The target is a phosphorylated carbohydrates phosphatase from Streptococcus: MDTYDLPWNFDQTLEKVYELEARILARGVNLKKGAKNLLAFLEREGISIALATSSVESRARMILDSNGILSLFDHLVFAKDVKRSKPYPDIFLKACRDLNVLPENCLVLEDSEAGIEAAYRAGIPVICIPDLKIPAQSFLNKTEQVFQDLDAVRDYLECKKENQ

Starting antibody Fv (chains numbered sequentially; H: marks heavy, L: light, and target residues have no prefix): VH: EVQLQQSGAEIVRSGASVKLSCAASGFTLANLYVHWVKQRPEQGLEWIGWIFPRSGVAAYAPKFQGKATMTADTSSNTAYLQLSRLTSEDTAVYFCNGYRLYPSGELIYYWGQGTTLTVSS VL: DVLMTQTPLSLPVSLGDQASISCRSSQSLLLIDGDNDLEWYLQKPGQSPKLLIYKASNRFSGVPDRFSGSGSGTDFTLKISRVEAEDLGVYYCFQTTQDPLTFGGGTKLEIK

Here is the predicted structure of the unmutated complex.
Amino acid sequence: MDTYDLPWNFDQTLEKVYELEARILARGVNLKKGAKNLLAFLEREGISIALATSSVESRARMILDSNGILSLFDHLVFAKDVKRSKPYPDIFLKACRDLNVLPENCLVLEDSEAGIEAAYRAGIPVICIPDLKIPAQSFLNKTEQVFQDLDAVRDYLECKKENQ
Amino acid sequence: EVQLQQSGAEIVRSGASVKLSCAASGFTLANLYVHWVKQRPEQGLEWIGWIFPRSGVAAYAPKFQGKATMTADTSSNTAYLQLSRLTSEDTAVYFCNGYRLYPSGELIYYWGQGTTLTVSS
Amino acid sequence: DVLMTQTPLSLPVSLGDQASISCRSSQSLLLIDGDNDLEWYLQKPGQSPKLLIYKASNRFSGVPDRFSGSGSGTDFTLKISRVEAEDLGVYYCFQTTQDPLTFGGGTKLEIK
């Protein structure tokens, strides 16, 4: 009976600006499975990508650069660029402001409870790709989807493009 | 009719394994968290874990790590609970529930009728 | 683990009485967004548990308005304003904020 319509819609994922936590792309200095493939797909589709990460700027840049993916990002936002860290929404809202997009037209990719909460409080749809710890149900309830890895995300997006 | 239909009662020998099923009809299971819950005779409810069928992502209570394995088959719209190395402590009713609370505030909830497992010596 | 303690364990009532069931958690269930992700379930004899309340105070679809949930942090209450025969059974609270997800021990609502 409750028919509240959200301003964001998971079915419009190909029209969103993506805001990525660095942890979903790499563990240590190496990329995670599917990171390059997903980023290549997003670039091919003309989708804008921002980094919004709790990671230290110099380390995040080094990891992205050494893996050849730094230039794929249209904007980078780091913890030092905002007053309040995740789970406060500041980092994601700054990315939205810097790219001049409304939160409902963005999509966050995150792995953590704090990151999910930050996106939720920002009013930005969020997809979870868990890393070592799977977020508790209360946090996953705040996400649009949960995927095992980045290849699964890319496959889902490709399926929606080709057929939908 | 909309429902989660669980497999029938099982009597299984100690030390063996069993696989219980939870099949959805009238709705699609793929986007719901399927929780499994154990209830020993005349006892309370105990959470085993959940699985998200679309992705196969699952979370287990530590007590059930290595005891329980949850899987799902979206093409048959069915979730499964496998229990290994059965002992008398595994004798219980096992429930599945489909649950999803969306960011919109919309809550989808479906329940299974439970499956009675009896572990014999 | 978050320990969920329910009181009373047994609550005898007459039909038409008001009933009140308490649930206390060993850790706060209050999220930063202000929500308390605490659920209440009713298990009638021989049946599956059925969801009554989610987020501490929201009634699930089809649940009569005589059921109300309240509380925050570590202390939660389920109230039934006028107990009916269909309300008899065992009530469980359930927290979803920390793994493992945990139920309370149950409160049996029964006729005096």
């Amino acid at each position: 009976m409750d028919t509240y319509d959200l301003p964001w819609n998971f079915d419009q994922t190909l029209e969103k600006v993506y805001e990525l936590e660095a942890r979903i792309l790499a563990r240590g200095v190496n990329l995670k499975k599917g990171a390059k493939n997903l980023l290549a797909f997003l670039e091919r589709e003309g989708i804008s990508i921002a980094l919004a990460t709790s990671s230290v700027e110099s380390r995040a840049r080094m990891i992205l650069d050494s893996n050849g993916i730094l230039s794929l990002f249209d904007h980078l936002v780091f913890a030092k660029d905002v007053k309040r860290s995740k789970p406060y929404p500041d980092i994601f809202l700054k990315a939205c402001r810097d790219l001049n997009v409304l939160p409902e037209n963005c999509l966050v990719l995150e792995d953590s409870e704090a990151g999910i909460e930050a996106a939720y409080r920002a009013g930005i749809p969020v997809i979870c790709i868990p890393d070592l710890k799977i977020p508790a149900q209360s946090f996953l309830n705040k996400t649009e989807q949960v995927f095992q890895d980045l290849d699964a995300v890319r496959d889902y997006l490709e399926c929606k493009k080709e057929n939908q | 009719e909309v429902q989660l239909q669980q497999s029938g009662a099982e009597i299984v020998r100690s030390g063996a394994s069993v696989k219980l099923s939870c099949a959805a009809s009238g709705f699609t299971l793929a986007n719901l968290y399927v929780h499994w819950v154990k209830q020993r005779p005349e006892q309370g409810l105990e959470w085993i874990g959940w699985i998200f069928p679309r992705s196969g992502v699952a979370a287990y209570a530590p007590k059930f790590q290595g005891k329980a394995t949850m899987t799902a088959d979206t093409s048959s719209n069915t979730a499964y609970l496998q229990l290994s190395r059965l002992t008398s402590e595994d004798t219980a009713v096992y429930f599945c529930n489909g649950y999803r609370l969306y960011p919109s505030g919309e809550l989808i909830y479906y329940w299974g009728q439970g499956t009675t497992l009896t572990v014999s010596s | 683990d978050v320990l969920m303690t329910q009181t009373p364990l047994s609550l005898p009532v007459s039909l038409g009485d008001q009933a009140s069931i308490s649930c206390r958690s060993s850790q706060s269930l209050l999220l930063i967004d202000g929500d308390n992700d605490l659920e209440w379930y009713l298990q009638k004899p021989g049946q599956s548990p059925k969801l009554l309340i989610y987020k501490a105070s929201n009634r699930f679809s089809g649940v009569p308005d005589r059921f109300s949930g309240s509380g925050s942090g570590t202390d939660f209450t389920l109230k039934i304003s006028r107990v009916e025969a269909e309300d008899l059974g065992v009530y469980y609270c359930f927290q979803t904020t920390q793994d493992p997800l945990t139920f309370g021990g149950g409160t049996k609502l029964e006729i005096k």

All structures and binding outcomes here are computed predictions, not measurements.

Could you tell me whether H:F52L improves this binder's affinity for the target?

Prediction: No, affinity is about steady. Leucine rests against V146 as phenylalanine does, and nearby H:R54 settles against Q145. A smaller hydrophobic side chain seems adequate at this CDR-H2 position, but the starting design remains the running best.

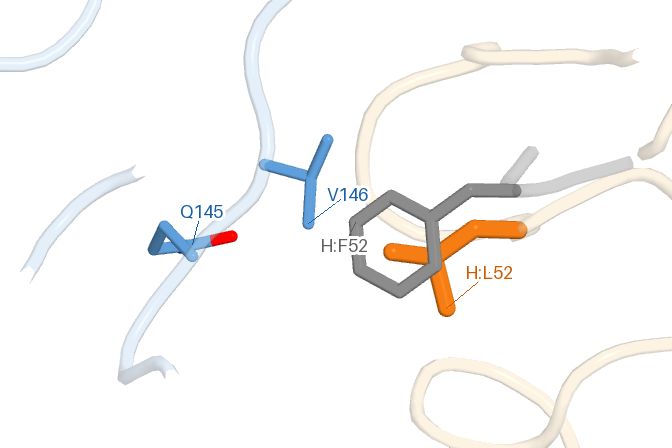
H:F52L beside Q145 and V146, with the old side chain gray, the new one orange and target residues blue. Only one of the repeated predictions is pictured each time, with dashes for its possible hydrogen bonds; only those that persist from model to model count as bonds in the text.

Does H:R100Y improve binding, or is it a liability?

Prediction: It's a serious liability. The CDR-H3 arginine hydrogen-bonds to the backbone of E144, whereas the mutant has no reliable bound arrangement. A rigid ring probably cannot reproduce that bond.

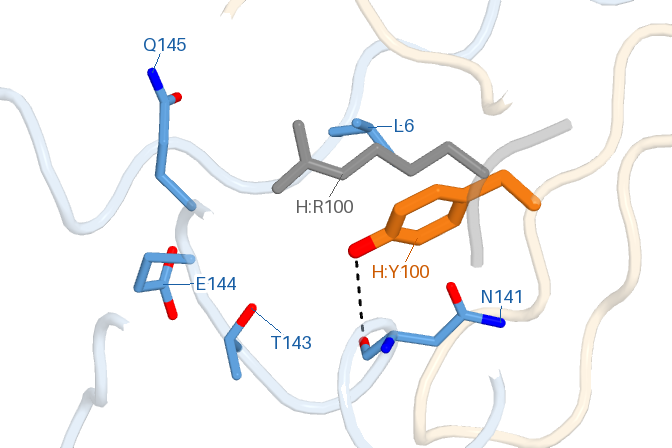
H:R100Y near T143, E144 and Q145.

Does H:S104W weaken binding?

Prediction: Yes, greatly. This CDR-H3 serine has no lasting target contact, so no lost bond explains why the mutant cannot be placed with confidence. Tryptophan may crowd or reshape the loop.

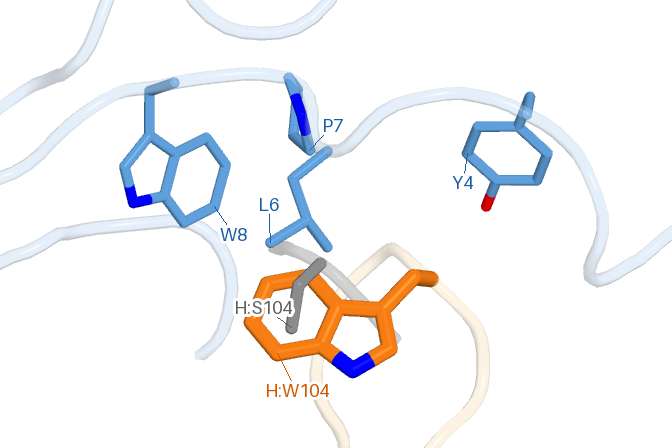
H:S104W near Y4, L6, P7 and W8.

If H:Y33R were the only difference from the running best, would binding remain the same?

Prediction: No, it would decrease sharply. The CDR-H1 tyrosine lies against Q137, L140 and V146, and with arginine no convincing complex forms. This largely nonpolar patch likely suits a ring better than a charge.

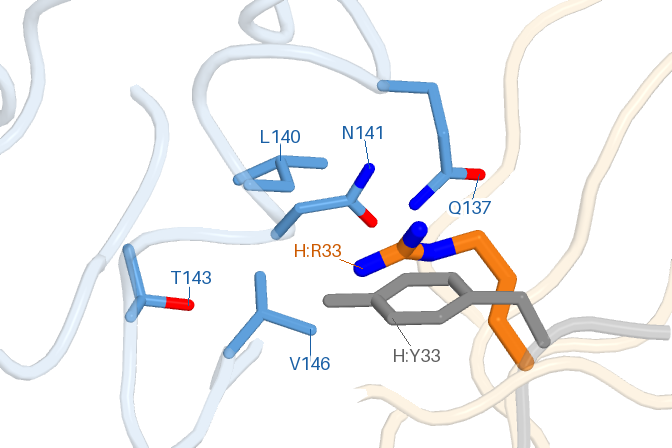
H:Y33R laid onto the earlier pose, with Q137, L140 and V146.

What consequence does H:P103L have for binding?

Prediction: Binding becomes much weaker. Proline sits against K142, while the leucine mutant's placement is uncertain. Proline's constrained backbone may help hold CDR-H3 in shape.

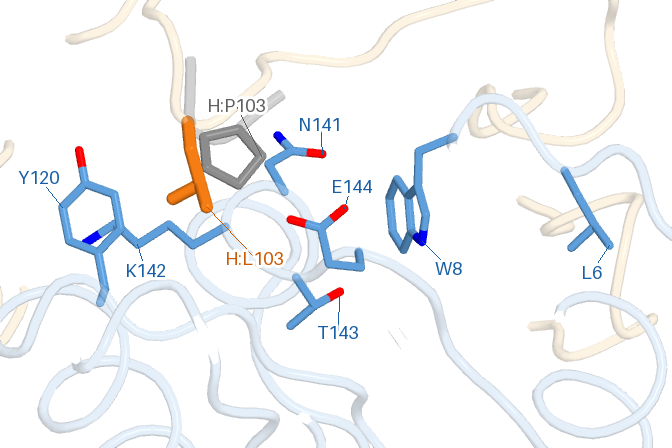
H:P103L near N141, K142 and T143.

In short, what is the expected effect of H:R100N?

Prediction: It is expected to diminish binding severely, leaving no dependable pose. Asparagine can donate hydrogen bonds, but is probably too short to reach the E144 backbone as arginine does.

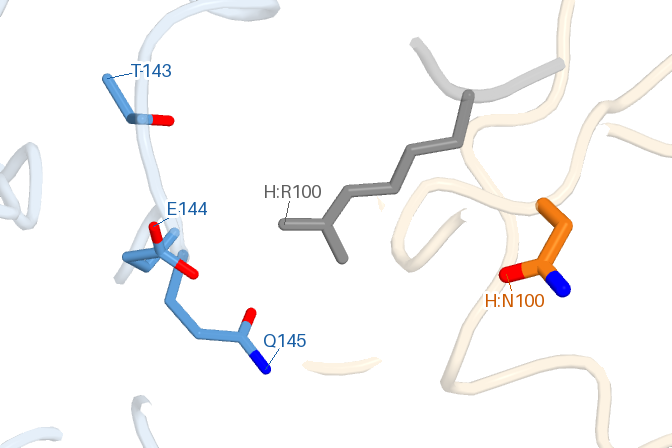
H:R100N laid onto the earlier pose, with T143, E144 and Q145.

Could you tell me whether H:S55D improves affinity?

Prediction: No, affinity drops steeply. This CDR-H2 serine hydrogen-bonds to the V146 backbone, and its own backbone bonds to Q148. The mutant does not dock convincingly, perhaps because aspartate replaces a hydrogen-bond donor with a negative charge.

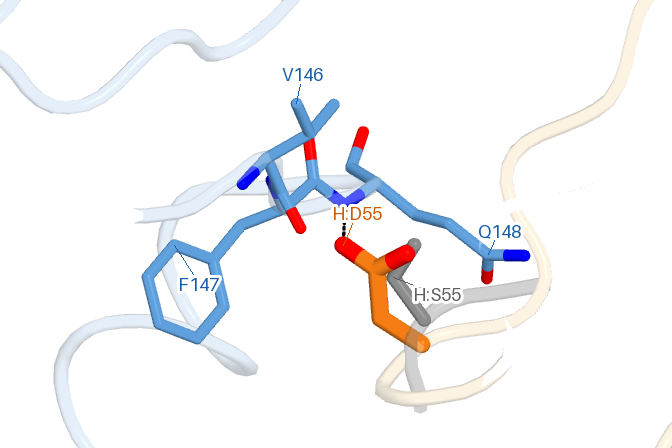
H:S55D near V146, F147 and Q148.

Does H:R54K improve binding, or is it a liability?

Prediction: Neither; it's roughly neutral. The CDR-H2 arginine only grazes Q145 and Y156. Lysine leans on Q145, but the pose shifts and H:F52 leaves V146, so gain and loss may cancel. The running best keeps arginine.

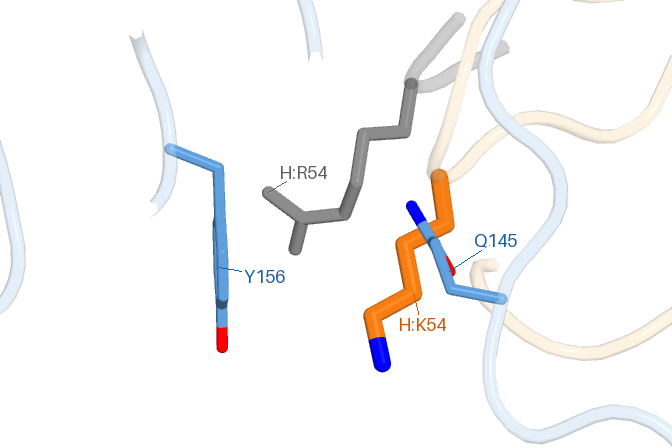
H:R54K near Q145 and Y156.

Does H:R100V weaken binding?

Prediction: Yes, drastically. Valine's side chain cannot hydrogen-bond to E144, and no clear binding mode emerges. Taken with tyrosine and asparagine, this suggests that the position needs arginine's long reach and charged donor group.

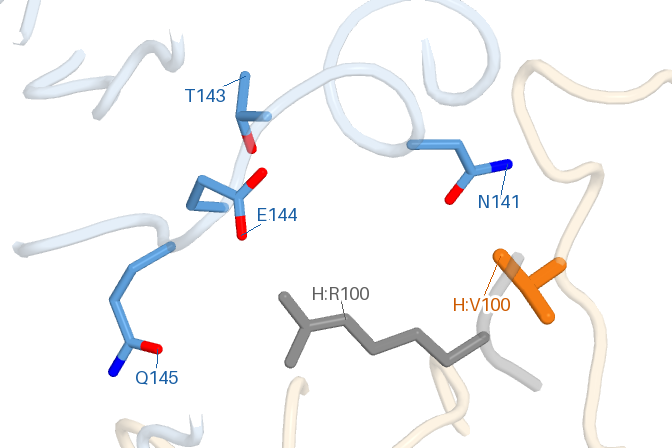
H:R100V near T143, E144 and Q145.

If H:Y102K were the only difference from the running best, would binding remain the same?

Prediction: No, it would decrease. The CDR-H3 tyrosine brushes N141, while lysine skims Y4 and L6. H:P103 trades K142 for W8, a rearrangement that may outweigh new hydrogen bonds from H:W50 to Q137 and from the L:I32 backbone to R121.

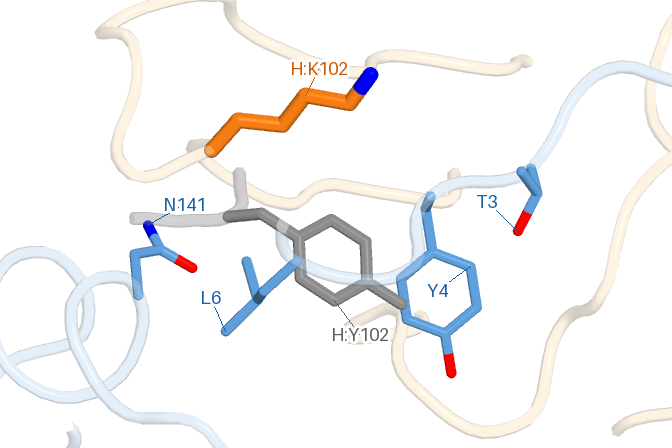
H:Y102K near Y4, L6 and N141.

What consequence does H:Y102F have for binding?

Prediction: Binding becomes stronger, and this mutant becomes the running best. The ring exchanges its faint touch on N141 for packing against W8. H:N31 also meets W8, and H:I108 meets Y4. A nonpolar ring plausibly suits the target's tryptophan better than either tyrosine or charged lysine does.

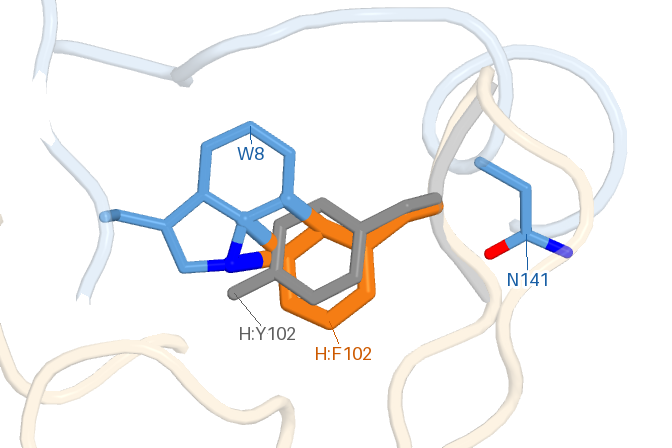
H:Y102F near W8 and N141.

Briefly, what is the expected effect of H:Y110Q?

Prediction: It is expected to diminish binding. This CDR-H3 tyrosine just reaches Y4, and glutamine has no stable contact. Other residues gain contacts with Y120, F139 and E113, but H:N31 leaves W8, and hydrogen bonds from H:H35 to Q137 and H:G56 to Q148 disappear. The ring may support the interface indirectly.

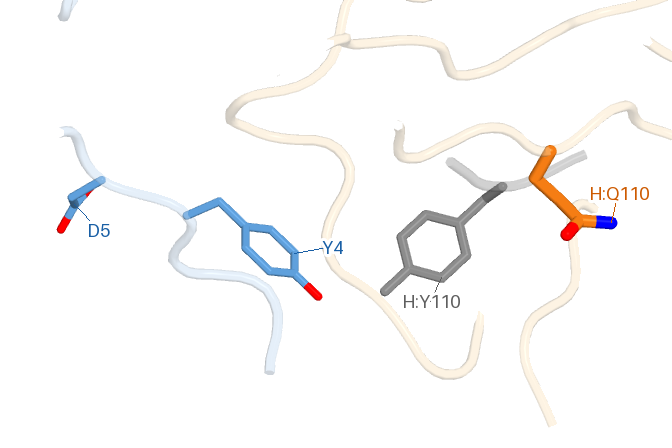
H:Y110Q near Y4 and D5.

Could you tell me whether H:R54G improves affinity?

Prediction: No, affinity falls heavily. Glycine gives up the light contacts with Q145 and Y156, and the pose shifts. CDR-L1 gains packing on F139, but H:N31, H:H35 and H:G56 lose hydrogen bonds. Since lysine is tolerated, the cause may be missing bulk or a looser loop.

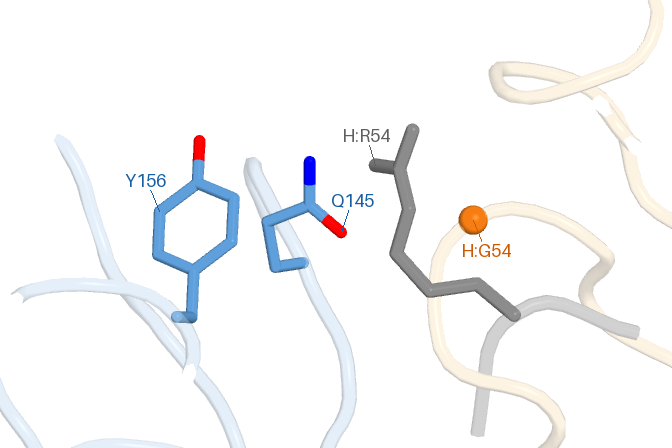
H:R54G near Q145 and Y156.

Does H:V57I improve binding, or is it a liability?

Prediction: It's a major liability. The CDR-H2 valine nestles among I134, V146, F147 and Q148. Isoleucine reaches P130 but loses V146 and F147. H:Y33 and H:S55 also lose their hold on V146, and H:N31 leaves W8. The site seems too snug for an extra carbon.

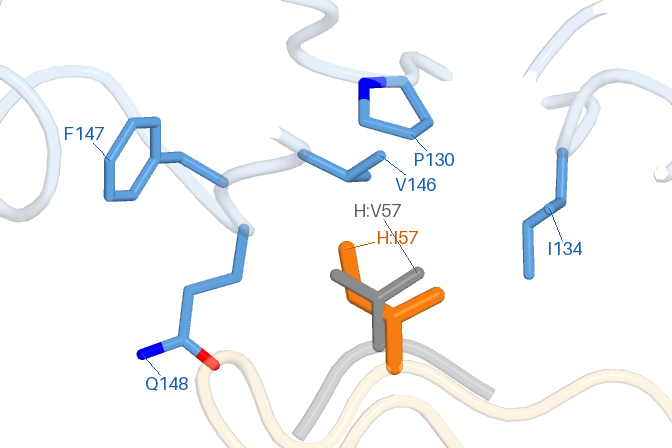
H:V57I near P130, I134, V146, F147 and Q148.

Does H:R54F weaken binding?

Prediction: No, it strengthens it, and the substitution joins H:Y102F in the running best. Arginine's glancing contacts give way to packing against Q145 and F147, suggesting that nonpolar surface matters more here than charge. H:F52 gains Q145, H:Y99 gains Q137, and the L:D33 backbone bonds to E117. In exchange, H:N31 loses W8, H:Y33 loses V146, and H:S55 loses its bond to Q148.

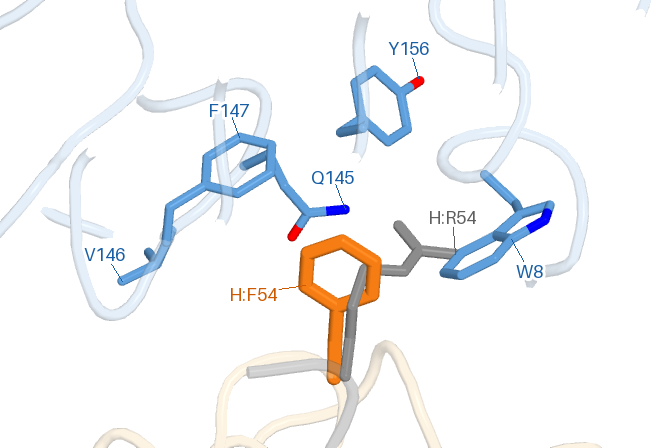
H:R54F near Q145, F147 and Y156.

If L:I32P were the only difference from the running best, would binding remain the same?

Prediction: No, it would increase, so proline is carried forward. It keeps the CDR-L1 isoleucine's contacts with E117 and R121 but not Y88. Elsewhere H:F54 reaches Y4, and L:T97 stops packing against S138. These contacts do not clearly explain the gain, though proline may stiffen the loop favorably.

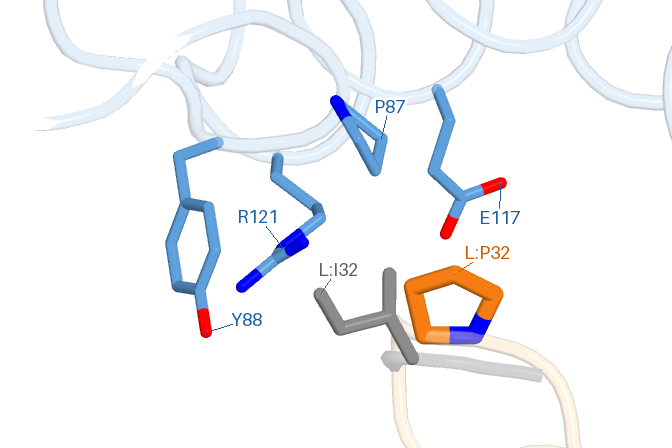
L:I32P near P87, Y88, E117 and R121.

What consequence does L:D99N have for binding?

Prediction: Binding becomes stronger, and the substitution is kept. Both residues rest against A136 from CDR-L3, but asparagine adds a hydrogen bond to the I134 backbone, probably through the amide donor that aspartate lacks. H:A59 replaces H:V57 against I134, and H:F54 leaves Y4.

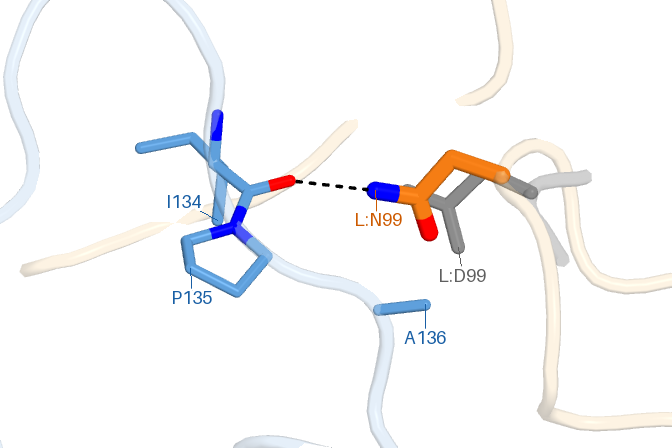
L:D99N near I134, P135 and A136.

The overall best, H:R54F/H:Y102F/L:I32P/L:D99N, has a confidently modelled interface and is predicted to bind far better than the start: VH: EVQLQQSGAEIVRSGASVKLSCAASGFTLANLYVHWVKQRPEQGLEWIGWIFPFSGVAAYAPKFQGKATMTADTSSNTAYLQLSRLTSEDTAVYFCNGYRLFPSGELIYYWGQGTTLTVSS VL: DVLMTQTPLSLPVSLGDQASISCRSSQSLLLPDGDNDLEWYLQKPGQSPKLLIYKASNRFSGVPDRFSGSGSGTDFTLKISRVEAEDLGVYYCFQTTQNPLTFGGGTKLEIK

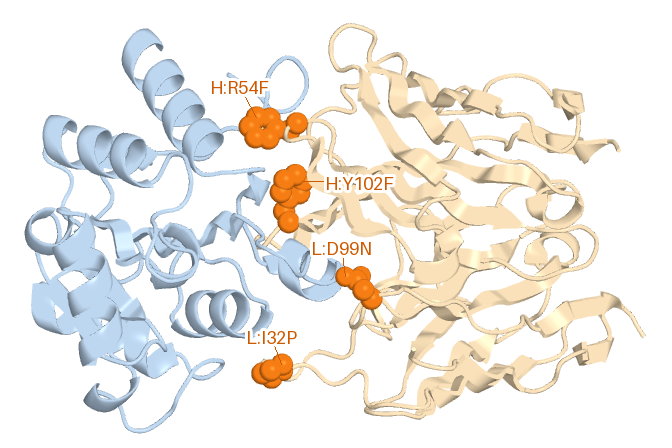
The final complex, with the target pale blue, the binder pale orange and side chains that differ from the start as orange spheres.

The predictions favor a binder that covers the target from I134 to Q148 and offers hydrogen-bond donors to its backbone: H:R100 for E144, H:S55 for V146 and L:N99 for I134. Around these, they favor aromatic rings, with H:Y33 on Q137 and L140, H:F54 on Q145 and F147, and H:F102 on W8. Either phenylalanine or leucine serves at H:52, while compact valine is preferred at H:57, tyrosine at H:110, and proline at H:103 and L:32. The modelled interface also retains polar links that no substitution tests directly: H:N31 to Q145, H:H35 to Q137, L:D37 and L:T96 to S138, and a salt bridge from L:D33 to K142.

The predictions argue against replacing H:R100, adding bulk at H:57 or H:104, stripping the side chain from H:54, or introducing positive charge at H:33 or H:102 or negative charge at H:55.